Mutations in a minibinder against a DH domain-containing protein

The target is a DH domain-containing protein from Cyclophyllidea.

Target sequence: MSTSRDSLLEYRQQPLLELVHSEENYVQQLQLVRDTYMTVVSTQHFLTTTPSLLRSESCCSERSSTLSNRPSPETSLSPLQPIPTPPAELANRWRIIWGNWVQLTEWHSQFVEKLKRAVHEQPDDVPRLFLNSQSRLRQMYMKYCENYPKAVILVAPFKTYFEELRRAFFDKNDILSRLMQPIQRVTRYQLPMMEALKLTEQAGTDEAATWRAAVIVLKNLPNDVQLMLEVSAQILIFFILN

Starting binder sequence: MEELKKELGVPKYLAFLKDLIENAKSPRERLEYLALFLKAFLEIDPKDQNPGEGGMSYDESREEMKKLLVLFREEFAQ

The predicted pose of the binder on its target:
């Protein structure tokens, strides 16, 4: 007994909704890092470079080191959290740790809204979104992976500091797990898209070729990312040993 | 090299770098050309499978990167 086209296309919505939910979660994780770990040096730089006009008011002695006492700050500054000060050598190179994290966050924040609209309004637009984004996704993630070995080497001597920072932000993920998340994300598009492709093929619509092309793109992207990661690591190891 | 890349286009520039890597006289020189190859590979259009005479396609460039990675691991593992 064959399943009707309309039923198969309705079943296809389940893997597409899972794709949307996982993308929403990924965007939230990118924003979390941007809004916490990436602000550490900027917050300290702001405090040391603010014009003295604001400092003529004497009120700074009440600062508490207890982070849990101030869960929802009302000011534009974040003086409410006792953020551990990074060692100077780490602070001077803080931006290297994150590479193009802001670029990833901004792009995926826009992409998730396009994905949600496509899944709701015209699911056959989903593979077109990935096809149209192929070059940009490849470039952003290869750039991230080119930087990743430097970030790991920079972080490694400071594990104790990053554990203190993780606790201060109430983060369940250690720093190395956070740095790996973008690399892991690119591998996780292919399964839901393959499930949607299978149902599209079974439904027999003329869109199957577009879905197949998108799946090929999403299978190849992790391979390029892994290759960049391995070559960049090898180059870095050579320069360190020589 | 940026000027040469602009003149040749990315597919032909990759082929030029492959030749430089193959004829490099030292491990450092070979690594420097590989770093340039890696950056240019970032710029190649994944859909470019017919780059013209003397140019490397995306698939050819990807396979060359894999070969070079294996070679470098063997060379620097000694």
């Amino acid at each position: 007994m064959s399943t009707s086209r309309d039923s198969l296309l309705e079943y296809r919505q389940q893997p597409l909704l899972e794709l949307v939910h996982s993308e929403e979660n990924y965007v939230q994780q990118l924003q979390l890092v941007r809004d916490t770990y990436m602000t550490v040096v900027s917050t300290q730089h702001f405090l040391t470079t603010t014009p003295s006009l604001l400092r003529s008011e004497s009120c700074c002695s009440e600062r508490s080191s207890t982070l849990s006492n101030r869960p929802s700050p009302e000011t534009s500054l974040s003086p409410l959290q006792p953020i551990p000060t990074p060692p100077a050598e780490l602070a001077n190179r803080w931006r290297i740790i994150w590479g193009n994290w802001v670029q990833l966050t901004e792009w995926h924040s826009q992409f998730v809204e396009k994905l949600k609209r496509a899944v709701h309004e015209q699911p056959d637009d989903v593979p077109r979104l990935f096809l149209n984004s192929q070059s940009r996704l490849r470039q952003m993630y290869m750039k991230y992976c080119e930087n990743y070995p430097k970030a790991v080497i920079l972080v490694a001597p400071f594990k104790t500091y990053f554990e203190e920072l993780r606790r201060a932000f109430f983060d369940k993920n250690d720093i190395l797990s956070r740095l790996m998340q973008p690399i892991q994300r690119v591998t996780r598009y292919q399964l839901p898209m393959m499930e949607a492709l299978k149902l599209t093929e079974q439904a027999g619509t003329d869109e199957a070729a577009t879905w197949r092309a998108a799946v090929i793109v999403l299978k190849n992207l992790p391979n390029d990312v892994q290759l960049m990661l391995e070559v960049s690591a090898q180059i870095l190891i050579f320069f360190i040993l020589n | 090299m940026e000027e040469l890349k602009k003149e040749l286009g990315v597919p032909k520039y990759l082929a030029f770098l492959k030749d430089l890597i193959e004829n490099a006289k030292s491990p450092r020189e070979r690594l420097e050309y590989l770093a340039l190859f890696l950056k240019a590979f970032l710029e190649i259009d994944p859909k470019d499978q017919n780059p013209g005479e003397g140019g490397m396609s995306y698939d050819e460039s990807r396979e060359e990167m894999k070969k070079l990675l294996v070679l470098f691991r063997e060379e620097f593992a000694q």

All structures and all changes in binding described here come from computation, and none has been measured.

The first mutant, K66Y, ranks lower than the starting design, which remains the incumbent, the best design so far. K66 sits on helix 4 of the binder and rests against target L227. With tyrosine there, the binder cannot be placed reliably on the target, so there are no new contacts to read. Possibly a rigid ring fits this spot less well than the slender, flexible chain of lysine.

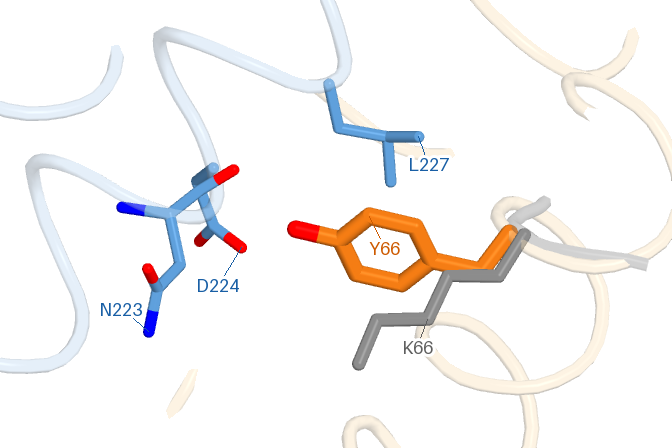
K66Y is laid onto the earlier design's pose near target N223, D224 and L227, with the old side chain gray, the new one orange and the target's residues blue. Only one of the repeated predictions is pictured each time, with dashes for its possible hydrogen bonds; the text goes by what most predictions agree on, which may be fewer bonds.

F76N, further along helix 4, gives a predicted gain and is carried forward. The phenylalanine lay against target F238. Asparagine keeps that contact, reaches target I237 and hydrogen bonds to both the side chain and the backbone of target Q234. Elsewhere, binder P27, L34 and R73 pick up contacts with target F238, I235 and Q234, respectively. The amide probably helps by offering hydrogen bonds that a phenyl ring cannot.

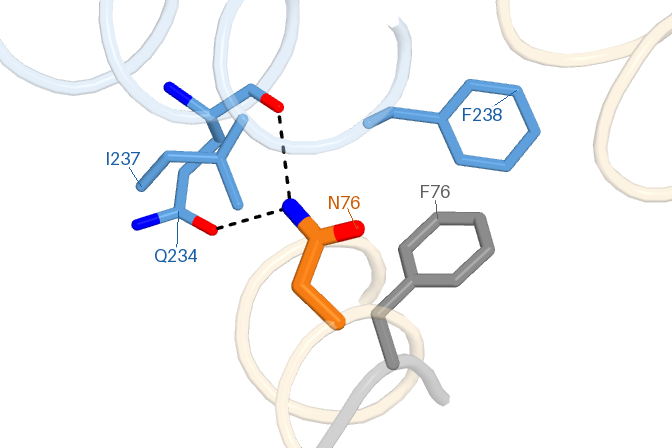
F76N is shown with target Q234, I237 and F238.

R73L brings a large predicted loss. In the incumbent, this helix 4 arginine forms a salt bridge with target E230 and leans on Q234, whereas the mutant has no dependable bound structure. Leucine is shorter and uncharged, which suggests that reach, positive charge or both matter beside this polar part of the target.

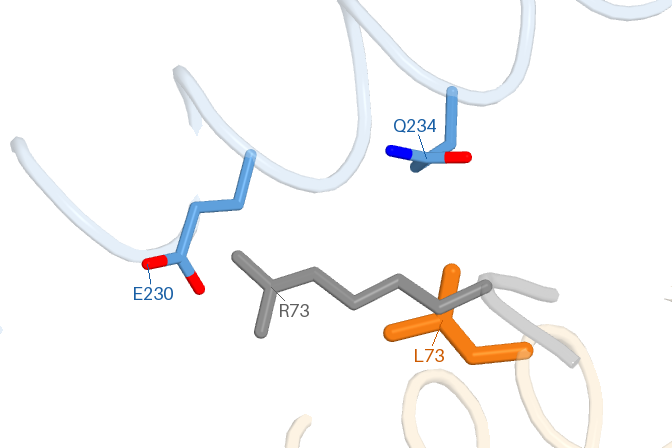
R73L is shown beside target E230 and Q234.

The double mutant Y58E/K66F ranks far lower than the incumbent. Both positions are on helix 4, where Y58 touches target R138 and hydrogen bonds to D224, and K66 covers target L227. The prediction leaves the mutant's placement uncertain. Glutamate may be repelled by D224, and phenylalanine again puts a ring at position 66, but the loss cannot be assigned to either mutation alone.

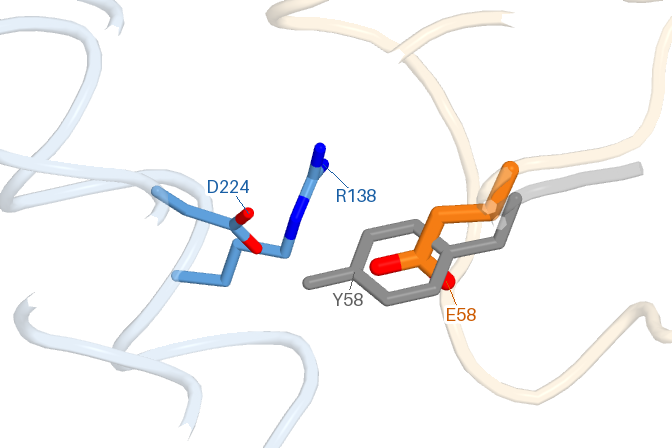
The Y58E mutation appears with target R138 and D224.

With K66I/L69Y, the result is a large predicted loss. Binder K66 and L69 lie about a turn apart on helix 4, the first against target L227 and the second against E230 and V231. No trustworthy arrangement emerges for their replacements. A branched isoleucine or a bulkier tyrosine could disturb the fit between the helices, though the pair does not reveal which is responsible.

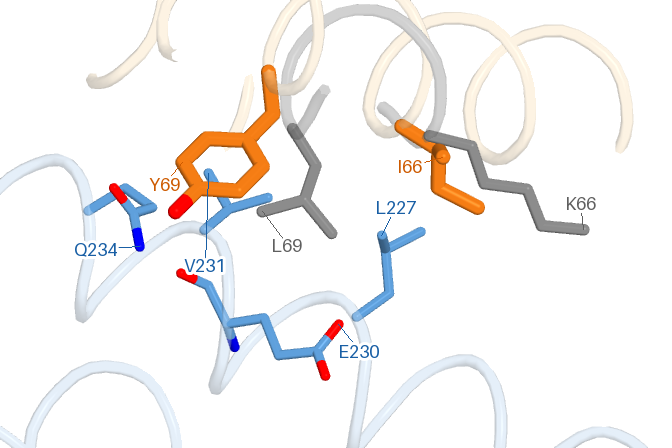
K66I/L69Y is laid onto the earlier design's pose, next to target L227, E230, V231 and Q234.

R73N ranks far lower, and arginine stays. The modelled complex is too uncertain to show what replaces the salt bridge to target E230 and the contact with Q234. Since polar asparagine fares poorly just as nonpolar leucine does, polarity alone seems insufficient here. Both lack the length and charge of arginine.

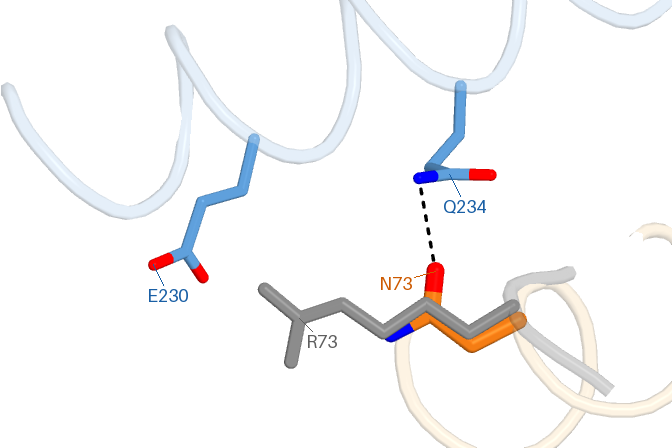
R73N is drawn with target E230 and Q234.

I44Q, in the loop between binder helices 3 and 4, leaves the ranking about level and is not kept. Isoleucine and glutamine make the same hydrogen bond from their backbone to target R138. A main-chain contact can survive a change of side chain, which is the likely reason for this tolerance.

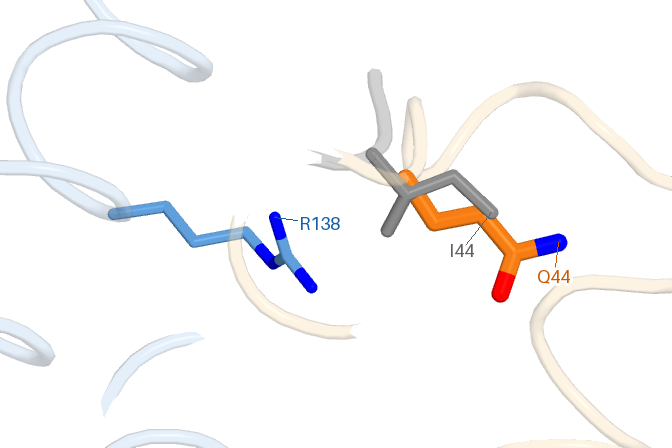
I44Q is shown next to target R138.

A large predicted gain comes with L31V, and this mutant becomes the incumbent. On helix 3, L31 lay against the hydrophobic patch of target I235, F238 and F239. Valine keeps both phenylalanines but no longer reaches I235, while binder R28 comes into contact with F239. One reading is that the shorter side chain, still nonpolar, lets the helix settle more comfortably against the aromatic rings.

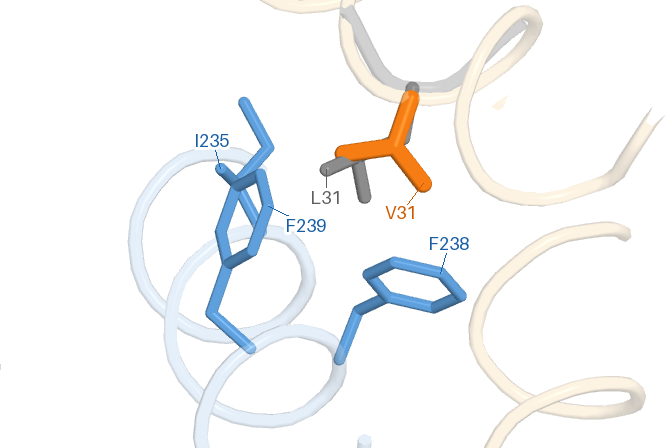
L31V is shown with target I235, F238 and F239.

L38A ranks far higher and is also carried forward. Two turns further along helix 3, the leucine touched target M228, V231 and S232, whereas alanine touches only M228. In exchange, binder V31 now reaches target I235, and binder L42 meets target Q139. The leucine may have fitted awkwardly and kept its neighbors from seating. A mutation has to be judged across the whole interface, since a residue can give up contacts while the design improves.

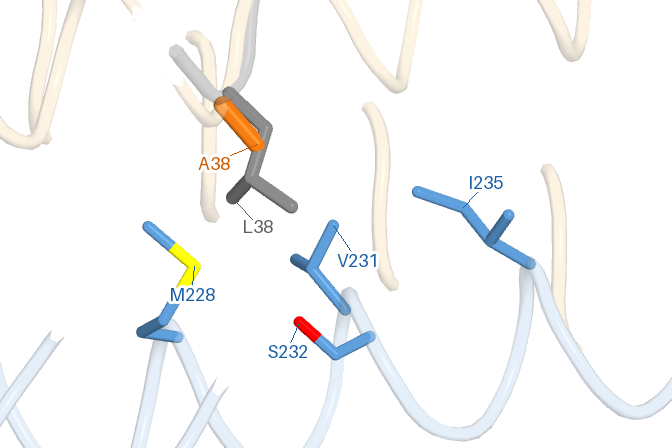
L38A appears among target M228, V231, S232 and I235.

L42G/R73K makes little predicted difference, so the incumbent stands. On helix 3, glycine preserves the backbone hydrogen bond to target R138 but gives up the leucine's packing against Q139, M142, K143 and M228. Lysine at 73 still touches target Q234, without the salt bridge to E230. Binder F41 gains target L227 and binder D45 bonds to target S135, while binder V31 loses target I235 and binder K39 loses its salt bridge to target E146.

These effects may offset one another. At least in this combination the E230 salt bridge is dispensable, so what lysine shares with arginine, a long chain with a positive tip, may matter more than that particular bond.

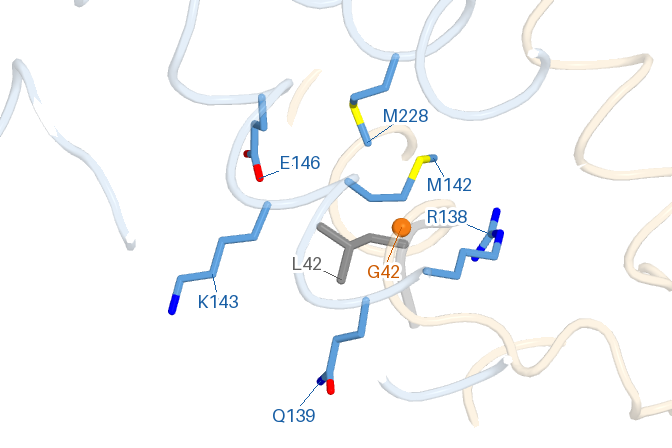
The L42G mutation is shown with target R138, Q139, M142, K143, E146 and M228.

Y58I/F72L yields a predicted gain, and both helix 4 mutations enter the incumbent. Isoleucine gives up the tyrosine's hydrogen bond to target D224 and only grazes D224 and R138. At 72 the trend is reversed: phenylalanine hardly reached target Q234, but leucine sits against both Q234 and I235. Binder E32 gains target F239, and binder D45 and P46 engage target S135, although binder L34 and L42 lose target V231 and Q139, respectively. Better packing at 72 is a plausible cause, but neither mutation is tested alone.

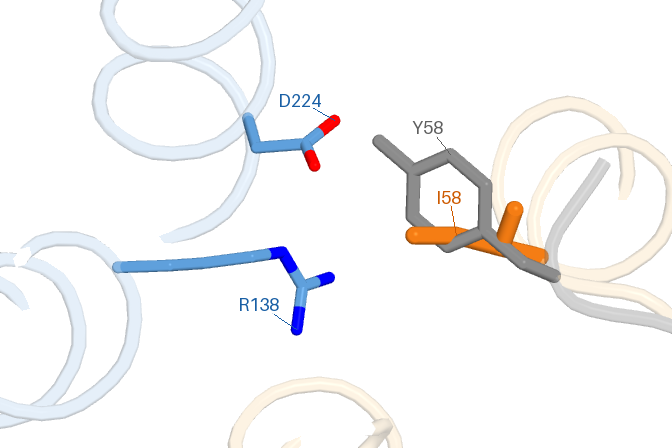
The Y58I mutation is drawn near target R138 and D224.

L42Y/N76S ranks lower. Tyrosine retains the leucine's packing on target M142, K143 and M228, adds Q139 and hydrogen bonds to E146, but loses the backbone bond to R138. Serine makes only glancing contact with target Q234, I237 and F238, where asparagine had both packing and hydrogen bonds. Packing also disappears between binder R62 and target D224, and between binder L72 and target I235. Losing the asparagine's bonds would fit the earlier gain from F76N, though the tyrosine may share the blame.

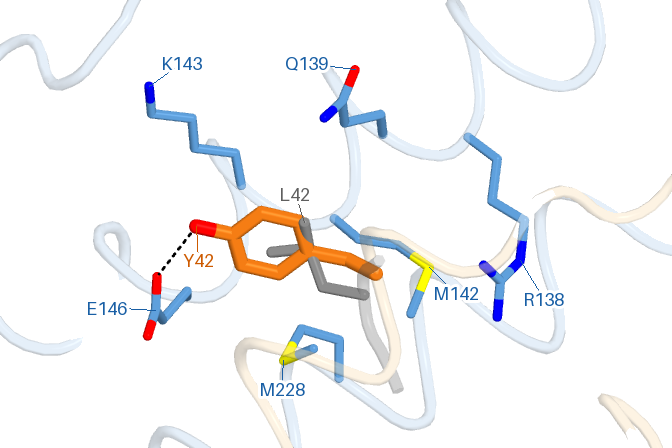
The L42Y mutation appears with target R138, Q139, M142, K143, E146 and M228.

For A38Q, predicted binding is essentially unchanged, and alanine is retained. Glutamine extends beyond target M228 to V231, S232 and I235, and hydrogen bonds to S232. Size alone therefore cannot explain why leucine fares worse here. Glutamine may be accommodated because it is flexible and has a polar partner, but its added contacts bring no evident advantage.

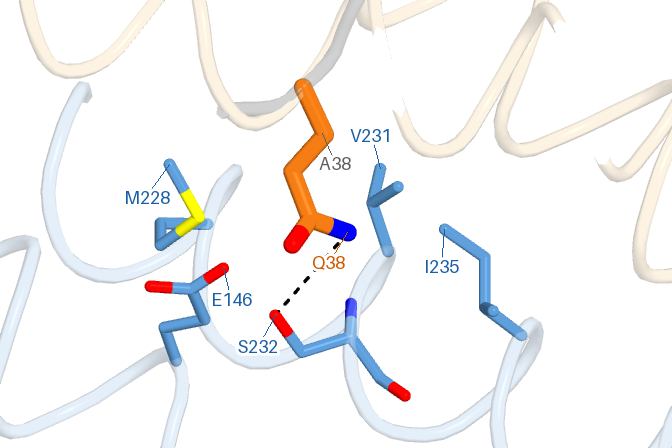
A38Q is shown among target E146, M228, V231, S232 and I235.

E32M/F41H, a pair on helix 3, produces a predicted loss. Methionine touches target F239 just as glutamate did. Histidine keeps the backbone hydrogen bond to target R138 and also bonds to it through its side chain, but abandons the phenylalanine's packing against M142, D224 and L227. Binder L42 loses its backbone bond to R138, and binder R62 its packing against D224. The contacts point to position 41, where a smaller, more polar ring may cover the target less well, but a cost from E32M cannot be excluded.

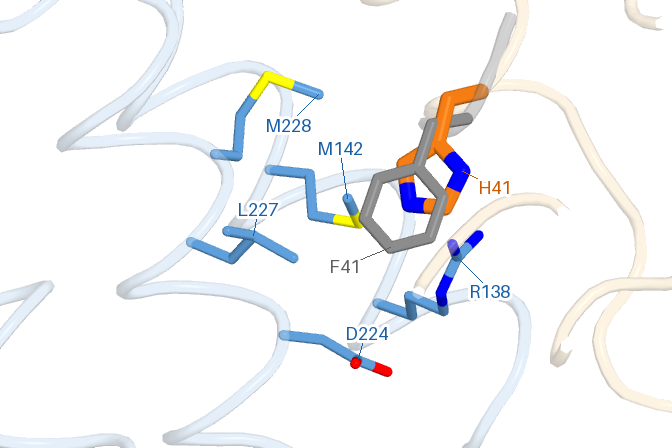
The F41H mutation is drawn with target R138, M142, D224, L227 and M228.

The loop mutant K47Q ranks alongside the incumbent and does not replace it. Glutamine keeps the lysine's contact with target Q134 and adds a hydrogen bond to S135, while binder L42 regains target Q139. The contacts do not explain why these additions leave the ranking where it was.

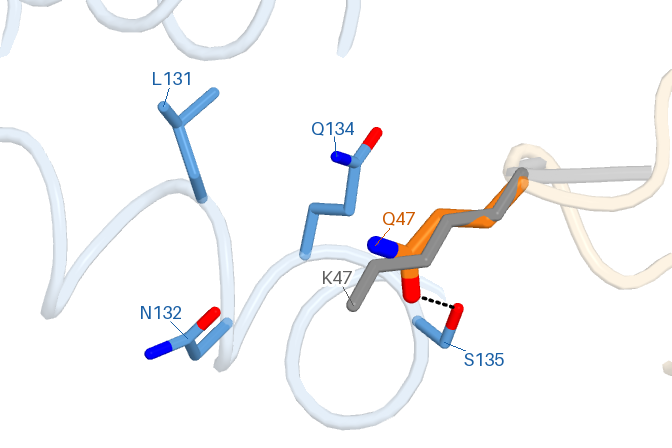
K47Q is shown near target L131, N132, Q134 and S135.

I44L gives neither a clear predicted gain nor a loss, and isoleucine stays. The backbone hydrogen bond to target R138 persists. Binder K47 gains a hydrogen bond to the backbone of target L131, and binder R62 loses packing against target D224. With isoleucine, glutamine and leucine ranking alike, position 44 appears to act mainly through its backbone.

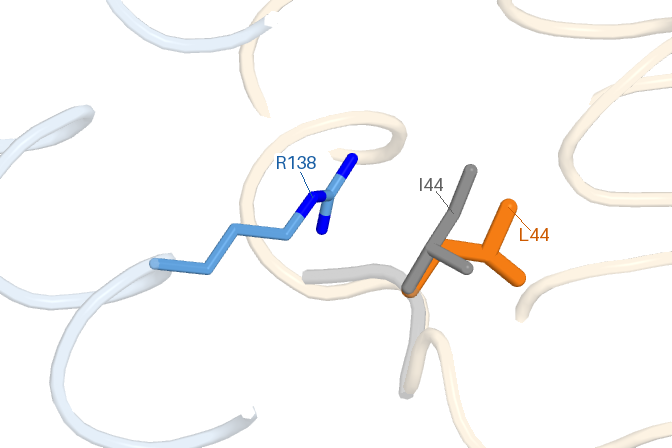
I44L is drawn beside target R138.

The best design overall carries L31V/L38A/Y58I/F72L/N76. Here N76 is the asparagine introduced by F76N. The design ranks far higher than the start, and its interface is predicted with confidence.

Final binder sequence: MEELKKELGVPKYLAFLKDLIENAKSPRERVEYLALFAKAFLEIDPKDQNPGEGGMSIDESREEMKKLLVLLREENAQ

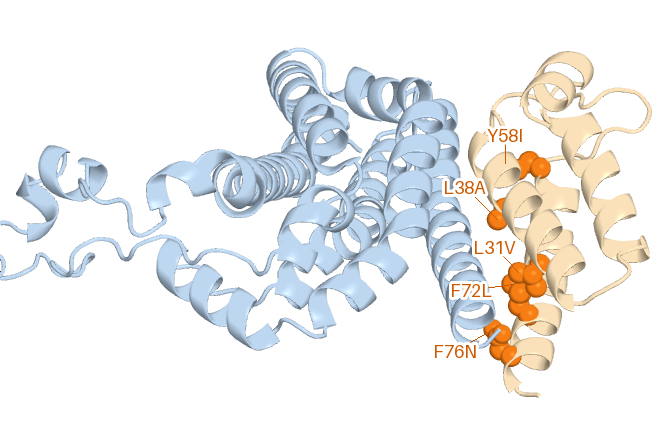
The whole final complex has the target in pale blue and the binder in pale orange, with side chains that differ from the start as orange spheres.

Against this target, the predictions favor a binder that covers a largely hydrophobic surface with helices 3 and 4 and adds polar contacts around it. On helix 3 they prefer valine to leucine at 31, facing target I235, F238 and F239, and alanine or glutamine to leucine at 38, beside target M228. Phenylalanine at 41 is worth keeping against target M142 and L227, although the evidence comes from a double mutant. The backbones of binder residues 41, 42 and 44 hold target R138, and the loop side chains at 44 and 47 tolerate the substitutions tried.

On helix 4, the predictions favor asparagine at 76 to hydrogen bond with target Q234, and a long, positively charged residue at 73 near target E230 and Q234. Isoleucine at 58 and leucine at 72 are favored as a pair. Binder K66 and L69 are best left against target L227, E230 and V231. The predictions argue most directly against tyrosine at 66 and shorter, neutral residues at 73, and they also disfavor the combinations Y58E/K66F, K66I/L69Y, L42Y/N76S and E32M/F41H. Extra contacts alone do not reliably improve predicted binding, and the largest predicted gains come from shortening leucines on helix 3.